Designing a minibinder against a Planctomycetia 8-oxo-dGTP diphosphatase

The target is an 8-oxo-dGTP diphosphatase from Planctomycetia, or possibly one domain of it.

Target sequence: MPLGQSHNSHADSSRPPRRGVVGVIMEQGKLLVIRRSRLVRAPLKYCFPGGSIEPGETEQQAVLRELDEELALDVTVGKKLWHCTTSWGVDLAWWQVFRDPSQEPQIAPSEVDSYYWMTAAEMQVLRDLLPSNYEFLKLLAQQAITIDEAP

The starting binder, 68 residues long: MSEEEKIKEMASAFLLFELYVDEIIEEGRSLYNDNSSPMSKEEVLSKMSSALEKALNEFIERLKKILQ

Co-folded model of the target and the binder:
Amino acid sequence: MPLGQSHNSHADSSRPPRRGVVGVIMEQGKLLVIRRSRLVRAPLKYCFPGGSIEPGETEQQAVLRELDEELALDVTVGKKLWHCTTSWGVDLAWWQVFRDPSQEPQIAPSEVDSYYWMTAAEMQVLRDLLPSNYEFLKLLAQQAITIDEAP
Amino acid sequence: MSEEEKIKEMASAFLLFELYVDEIIEEGRSLYNDNSSPMSKEEVLSKMSSALEKALNEFIERLKKILQ
Repeated sequence: MPLGQSHNSHADSSRPPRRGVVGVIMEQGKLLVIRRSRLVRAPLKYCFPGGSIEPGETEQQAVLRELDEELALDVTVGKKLWHCTTSWGVDLAWWQVFRDPSQEPQIAPSEVDSYYWMTAAEMQVLRDLLPSNYEFLKLLAQQAITIDEAP
Repeated sequence: MSEEEKIKEMASAFLLFELYVDEIIEEGRSLYNDNSSPMSKEEVLSKMSSALEKALNEFIERLKKILQ
């Protein structure tokens, strides 16, 4: 009888899992949501802003960089809210971030089609929402995740 | 839970299942067509199948909790 066989895929086991970050901004009961550009993976889906962690970056450095790249926002990092693994094995770290209230988002059209301020209830009925984002909203509604209002 | 609340919760569970299926298929299509991918086309299809099975099982578990 063979011993319990682990997955023997050197390509899979020698590659670190893909890692990403998500930046959550809540202001006046609304969450900052983007619609992804047609030029990126999961085109035209709604999601929180975020992206891949680059080699040598911390999660906090990645979320600062992504908010600047996608929305021209100079954010400060708050608390870590959550961690999940997507259907395709991407590890996502979820961070609350805060924008300077004088900065309006300015989309980078190659990354972002549009942005919106939505309540959690509005987001939960979107048919084009990324599923990890739906899971986050359920946890928020259940108070398993708490978000601080902006200082 | 009222019958109306159960129906709403089952519709929400089904929406989440649809969102998982859409993500799995879209990413699978992208990887299947990516010639620079380290995964073969057969590996991509196998991973899609596994991910879909997991999504279905999670949907069923949510329905069981709602219908208890």

The site spans the target's helical residues Pro131, Tyr134, Glu135 and Lys138, strand residue Lys45, and loops carrying Arg41, Ser87, Trp88 and Arg127. The binder meets it with two helices. Every structure and outcome here is computed, not measured. Each candidate mutates the running best and is compared with it.

The first candidate is A51N, in the binder's second helix, where Ala51 only grazes the target's Ser87. The variant should bind more tightly than the starting design. Asn51 donates a hydrogen bond to the Ser87 backbone, probably supplying a polar anchor that a methyl group cannot. A51N is carried forward.

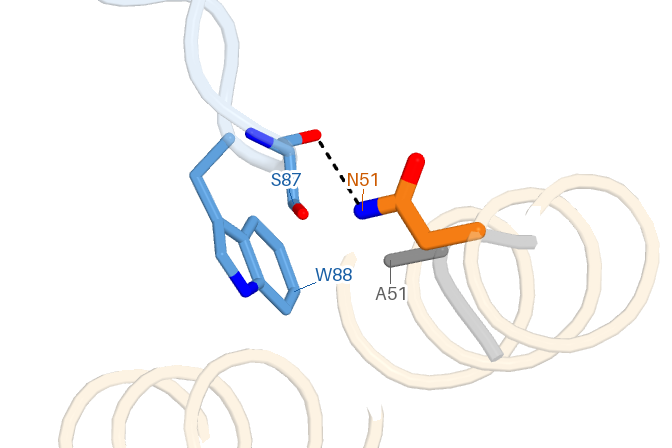
A51N beside the target's Ser87 and Trp88, with the old side chain gray, the new one orange and target residues blue. The close-ups each come from a single predicted structure, whose polar contacts are dashed; only those that persist from model to model count as bonds in the text.

K47R changes a second-helix lysine lying against the target's Trp88. Swapped into the running best, it leaves predicted binding about the same and is not kept. Arginine makes the same contact, so either long, flexible cation seems to suit the indole ring.

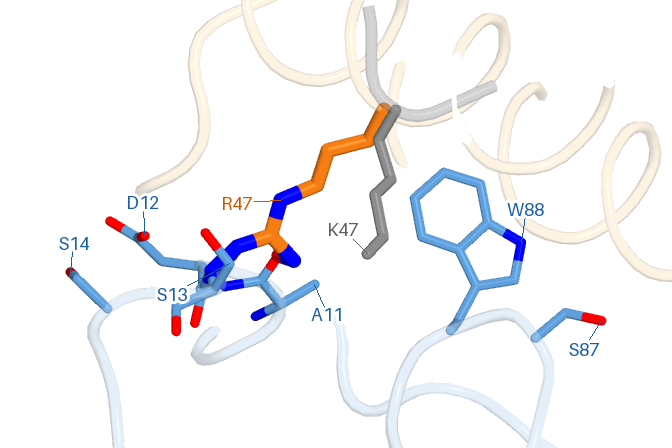
K47R with the target's Ser87, Trp88 and Ala11 to Ser14.

L19E and E23K come together in the first helix. Leu19 rests against the target's Arg127, Pro131 and Tyr134, while Glu23 hydrogen-bonds to its Ser87 and touches Pro131. In this model, the pair leaves the binder far worse at binding. No reliable pose emerges. Charging a nonpolar contact and reversing a neighbouring charge could each be responsible.

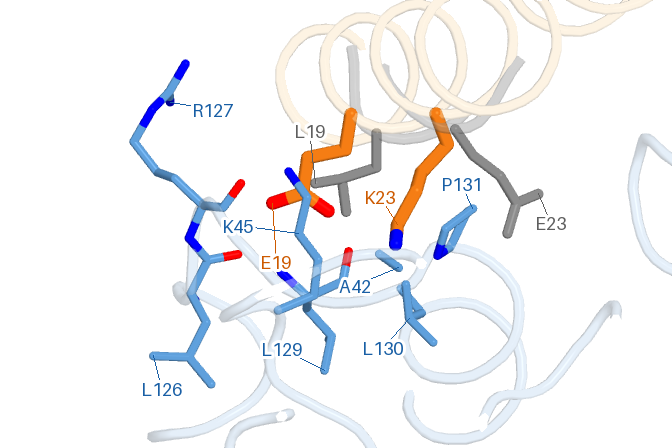
L19E and E23K laid onto the earlier pose, near the target's Lys45, Arg127 and Pro131.

E42K and N51P alter the second helix, where Glu42 has no lasting target contact and Asn51 bonds to the target's Ser87 backbone. This candidate performs far worse in the prediction. Lys42 stays free, Pro51 merely brushes Ser87, and Lys47 leaves the target's Trp88, although binder Ser12 gains a hydrogen bond to target Tyr134. Proline, which removes the amide and strains helices, is the likelier culprit but is not tested alone.

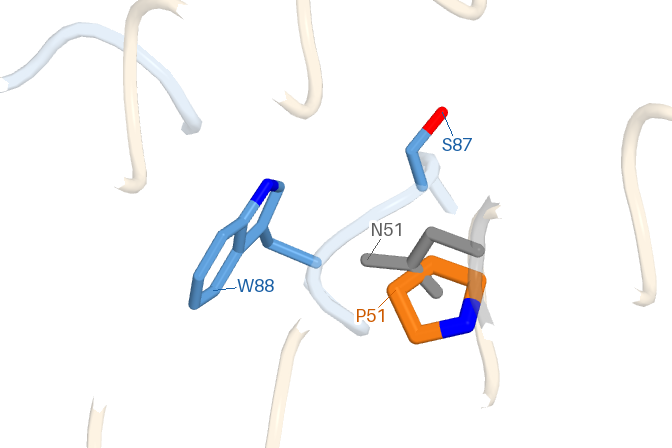
N51P beside the target's Ser87 and Trp88.

L19F and E27V replace the leucine against the target's Arg127, Pro131 and Tyr134, and a first-helix glutamate that pairs with its Arg41 and touches Trp88. The predicted binding is greatly weakened. The complex cannot be placed with confidence. Phenylalanine may be too bulky, or valine too short to reach Trp88.

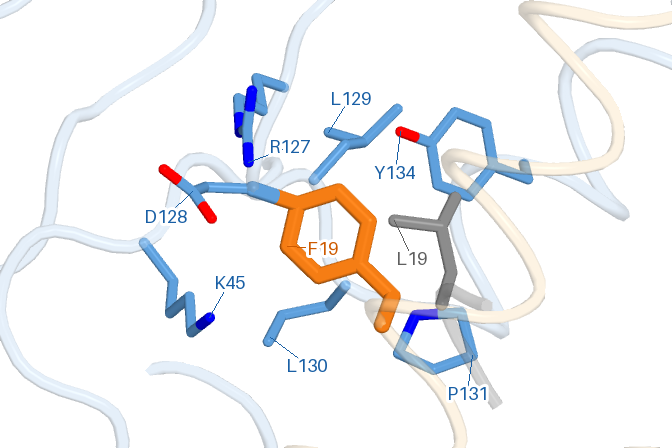
L19F among the target's Lys45, Arg127, Pro131 and Tyr134.

R29K changes a first-helix arginine with no persistent target contact. The computed consequence for complex formation is no real difference. Lysine also stays clear of the target and preserves the charge, which probably explains the tie. Arg29 stays.

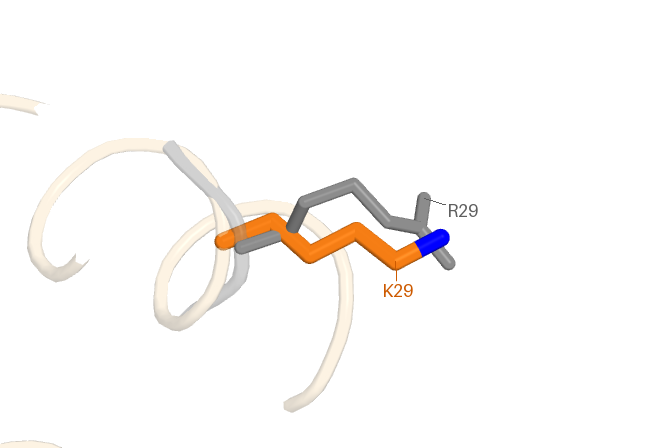
R29K, with no target residue close enough to draw.

E23Q changes the glutamate that hydrogen-bonds to the target's Ser87 and touches Pro131. The variant should bind far less tightly than the running best. It has no dependable pose. Glutamine is nearly the same size but neutral, so the carboxylate itself appears important, perhaps as a stronger acceptor for the serine. This could also account for the earlier result with E23K.

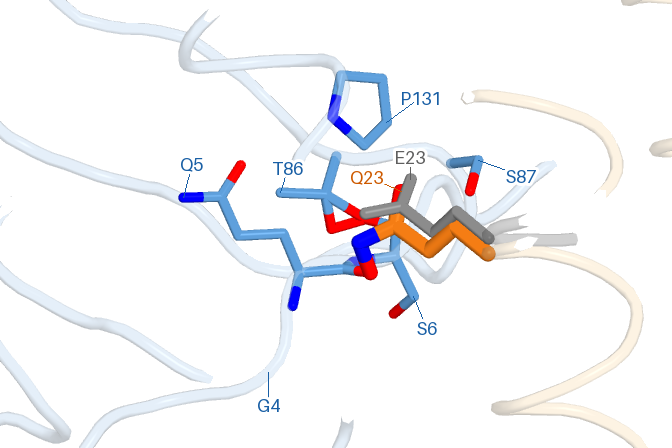
E23Q near the target's Thr86, Ser87 and Pro131.

N51T replaces the asparagine bonded to the target's Ser87 backbone. The change is predicted to impair binding. Threonine touches Ser87 without the hydrogen bond, and binder Leu19 loses contact with target Arg127. Together with the alanine comparison, this suggests that the bond matters more than proximity.

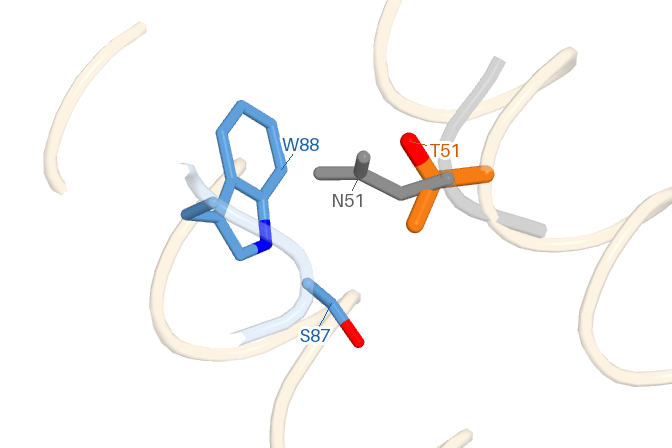
N51T beside the target's Ser87 and Trp88.

E27R reverses the charge of the glutamate that pairs with the target's Arg41 and lies against Trp88. In this model, the binder appears no better or worse, and Glu27 stays. Arg27 touches both residues despite sharing Arg41's charge. Binder Ser12 gains a bond to target Tyr134, while Leu19 leaves target Arg127. The salt bridge looks dispensable, at least when a long side chain still covers Trp88.

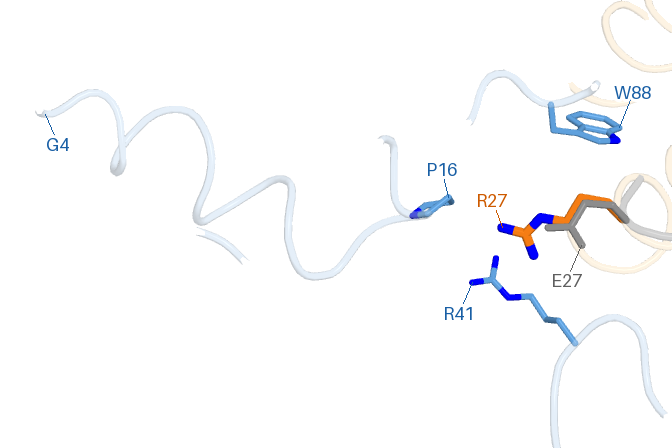
E27R with the target's Arg41 and Trp88.

L15V shortens a first-helix leucine resting on the target's Arg127. It performs on par with the running best in the prediction and is set aside. Val15 touches the target's Tyr134 instead, and binder Ser12 hydrogen-bonds to Tyr134 and Lys138. Binder Glu18 and Leu19 both lose Arg127, so gains and losses may cancel.

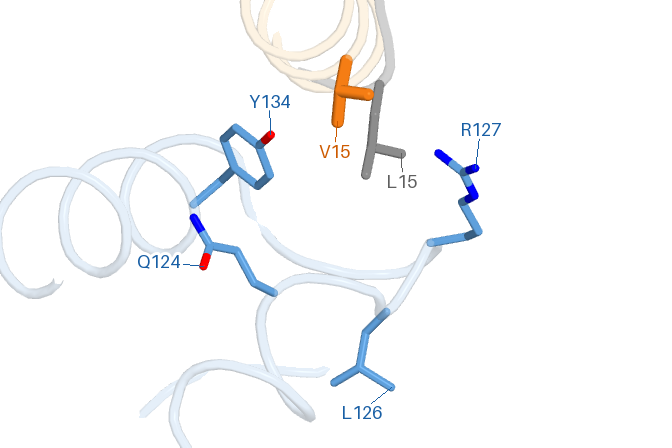
L15V among the target's Gln124, Leu126, Arg127 and Tyr134.

L19I and N51Y alter the leucine beside the target's Arg127, Pro131 and Tyr134 and the asparagine bonded to its Ser87. The expected binding is much weaker. No trustworthy arrangement is found. Isoleucine branches closer to the backbone than leucine, and tyrosine puts a large ring in place of a small amide. Either might spoil the fit.

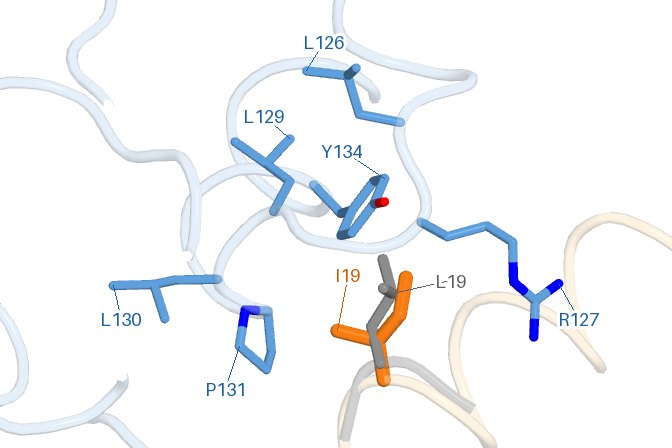
L19I near the target's Arg127, Pro131 and Tyr134.

L15M and G28W change the leucine on the target's Arg127 and a first-helix glycine just within reach of its Trp88. The modelled result is a large loss in binding. The binder's placement becomes uncertain. Tryptophan may not fit in glycine's space, though the methionine cannot be cleared of blame.

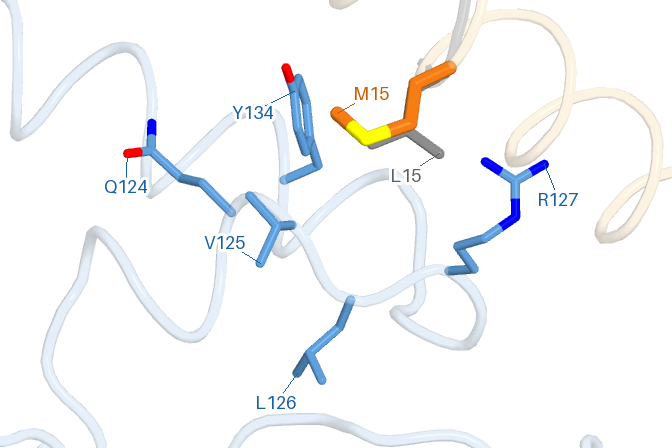
L15M laid onto the earlier pose, near the target's Leu126, Arg127 and Tyr134.

E18I and S30D replace first-helix residues that form, respectively, a salt bridge with the target's Arg127 and a hydrogen bond with its Arg41. The variant should bind about as well as the running best, which stays. Ile18 has no regular contact, Asp30 scarcely reaches Arg41, and binder Glu27 loses its bridge to that arginine. These polar links seem to contribute little, perhaps because water competes for them.

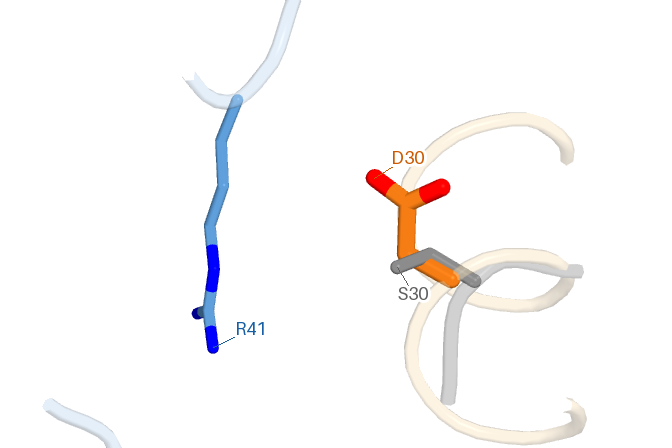
S30D beside the target's Arg41.

L19Q changes only the leucine against the target's Arg127, Pro131 and Tyr134. Swapped in, it lowers predicted binding. Yet Gln19 hydrogen-bonds to the target's Lys45 and Arg127 backbone, and touches Asp128, Pro131 and Tyr134. More contacts need not help: the new bonds probably fail to repay the cost of stripping water from an amide beside nonpolar rings.

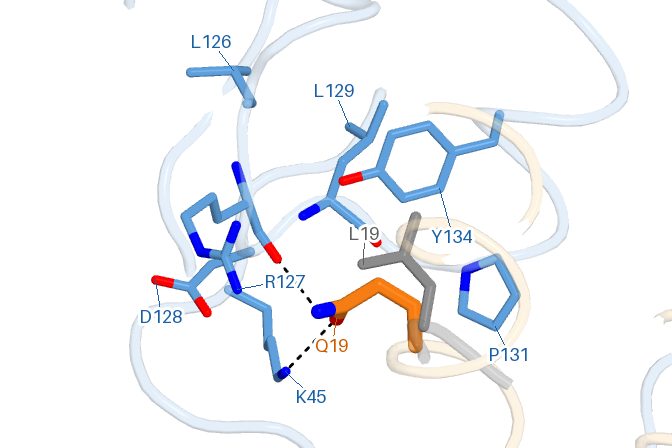
L19Q among the target's Lys45, Arg127, Asp128, Pro131 and Tyr134.

K47Y replaces the lysine lying along the target's Trp88. In this model, the binder appears far worse at binding. No convincing pose remains. Since arginine is tolerated, the position may need positive charge, flexibility or both, and tyrosine's rigid, neutral ring offers neither.

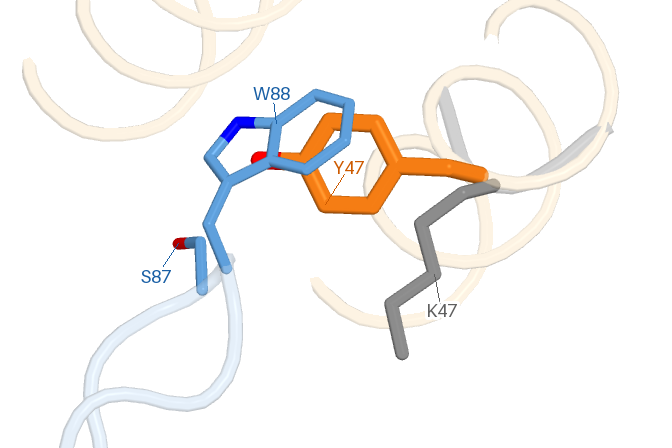
K47Y laid onto the earlier pose, beside the target's Ser87 and Trp88.

L15G and P38F change the leucine on the target's Arg127 and a binder loop proline that skims its Ser9 and Ala11. This candidate is computed to perform far worse. Gly15 loses steady contact and Phe38 meets the target's Arg15. Binder Glu18 and Leu19 leave target Arg127, while Ser12 bonds to target Tyr134. Similar shifts are tolerated with L15V, so the missing side chain, a loosened helix or an altered loop are likelier explanations.

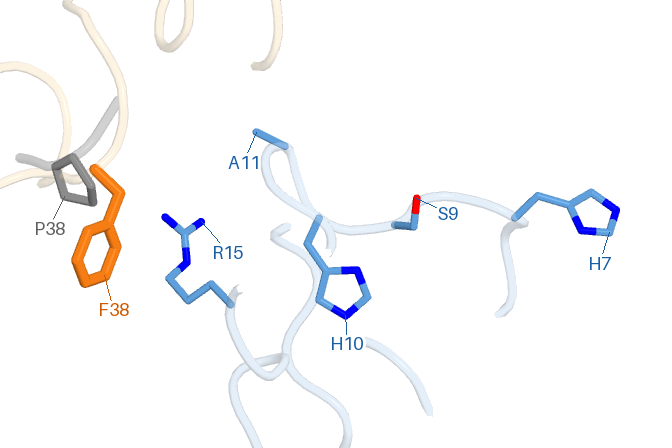
P38F near the target's His7, Ser9, Ala11 and Arg15.

L15K and S40G change that same leucine on the target's Arg127 and a binder loop serine with no sustained contact. The predicted binding improves. Lys15 hydrogen-bonds to the backbones of the target's Gln124 and Leu126 and lies along Tyr134. Binder Ser12 bonds to target Lys138, while Glu18 and Leu19 release target Arg127. Lysine plausibly suits this spot by offering hydrocarbon to the ring and an amine to backbone carbonyls. Gly40 stays unengaged, but its contribution is not isolated. Both mutations are carried forward.

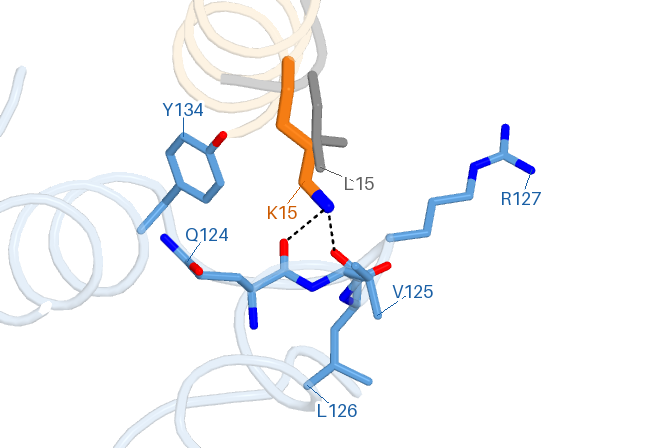
L15K among the target's Gln124, Leu126, Arg127 and Tyr134.

Y20K and S30L lie in the first helix. Tyr20 contacts the target's Pro131 and Glu135, hydrogen-bonding to the latter, and Ser30 now only brushes its Arg41. The computed effect on complex formation is a gain. Lys20 keeps the Pro131 contact and forms a salt bridge with Glu135, while Leu30 stays marginal. Charge pairing is an attractive explanation, though leucine may also steady the helix. Both are kept.

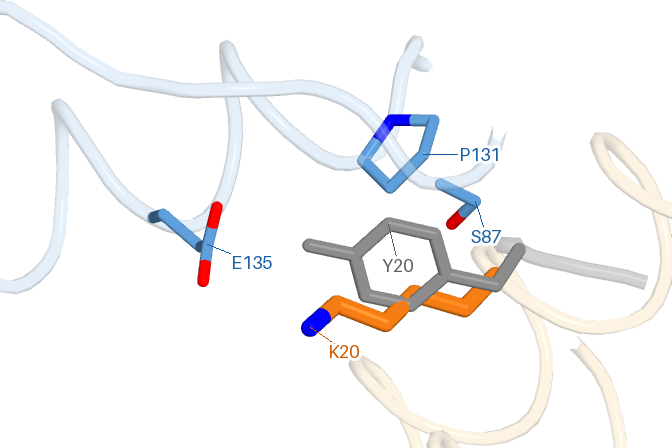
Y20K with the target's Ser87, Pro131 and Glu135.

K15R and L16Q change the lysine bonded to the target's Gln124 and Leu126 backbones and a leucine nestled against its Pro131, Tyr134 and Glu135. The variant should bind far less tightly. Arg15 bonds to the Leu126 and Arg127 backbones and touches Arg127 and Tyr134. Gln16 bonds to the Pro131 backbone and touches Tyr134, while binder Glu23 loses its bond to target Ser87. Lost nonpolar contact or a shifted helix may be responsible, but the mutations cannot be separated.

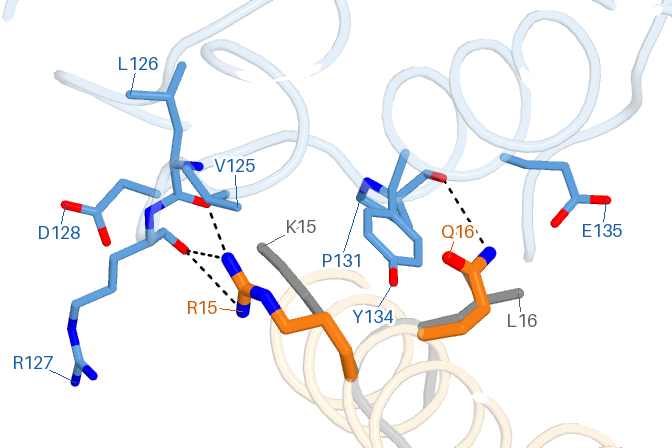
K15R and L16Q near the target's Leu126, Arg127, Pro131, Tyr134 and Glu135.

The overall best carries A51N, L15K, S40G, Y20K and S30L. It is predicted to bind far better than the start, with a confidently modelled interface.

Final sequence: MSEEEKIKEMASAFKLFELKVDEIIEEGRLLYNDNSSPMGKEEVLSKMSSNLEKALNEFIERLKKILQ

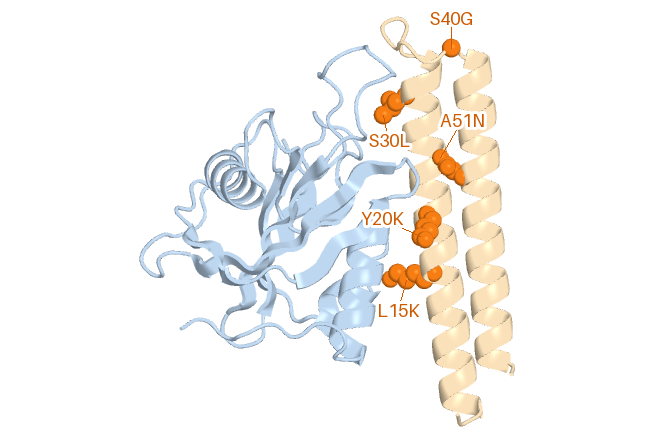
The final complex, with the target pale blue, the binder pale orange and side chains that differ from the start as orange spheres.

The predictions favor a binder that joins two patches. At the target's Pro131 and Tyr134, they favor leucine at binder position 19 and, less directly, at 16. Around these, the best design places Lys15 toward the target's Gln124 and Leu126 backbones and Lys20 toward its Glu135, though each arrives with a second mutation. Binder Glu9 and Ser12 engage target Lys138, and Asp22 pairs with target Lys45, but none is tested by mutation.

At the target's Ser87 and Trp88, the predictions favor a carboxylate at binder position 23, asparagine at 51, and lysine or arginine at 47, with a long side chain of either charge tolerated at 27. Salt bridges to the target's Arg41 and Arg127 appear optional. They argue against neutralizing Glu23, making position 19 polar, putting tyrosine at 47 or giving up the backbone bond at 51. Bulk at 28, glycine at 15 and proline at 51 are also suspect, on evidence from paired mutations only.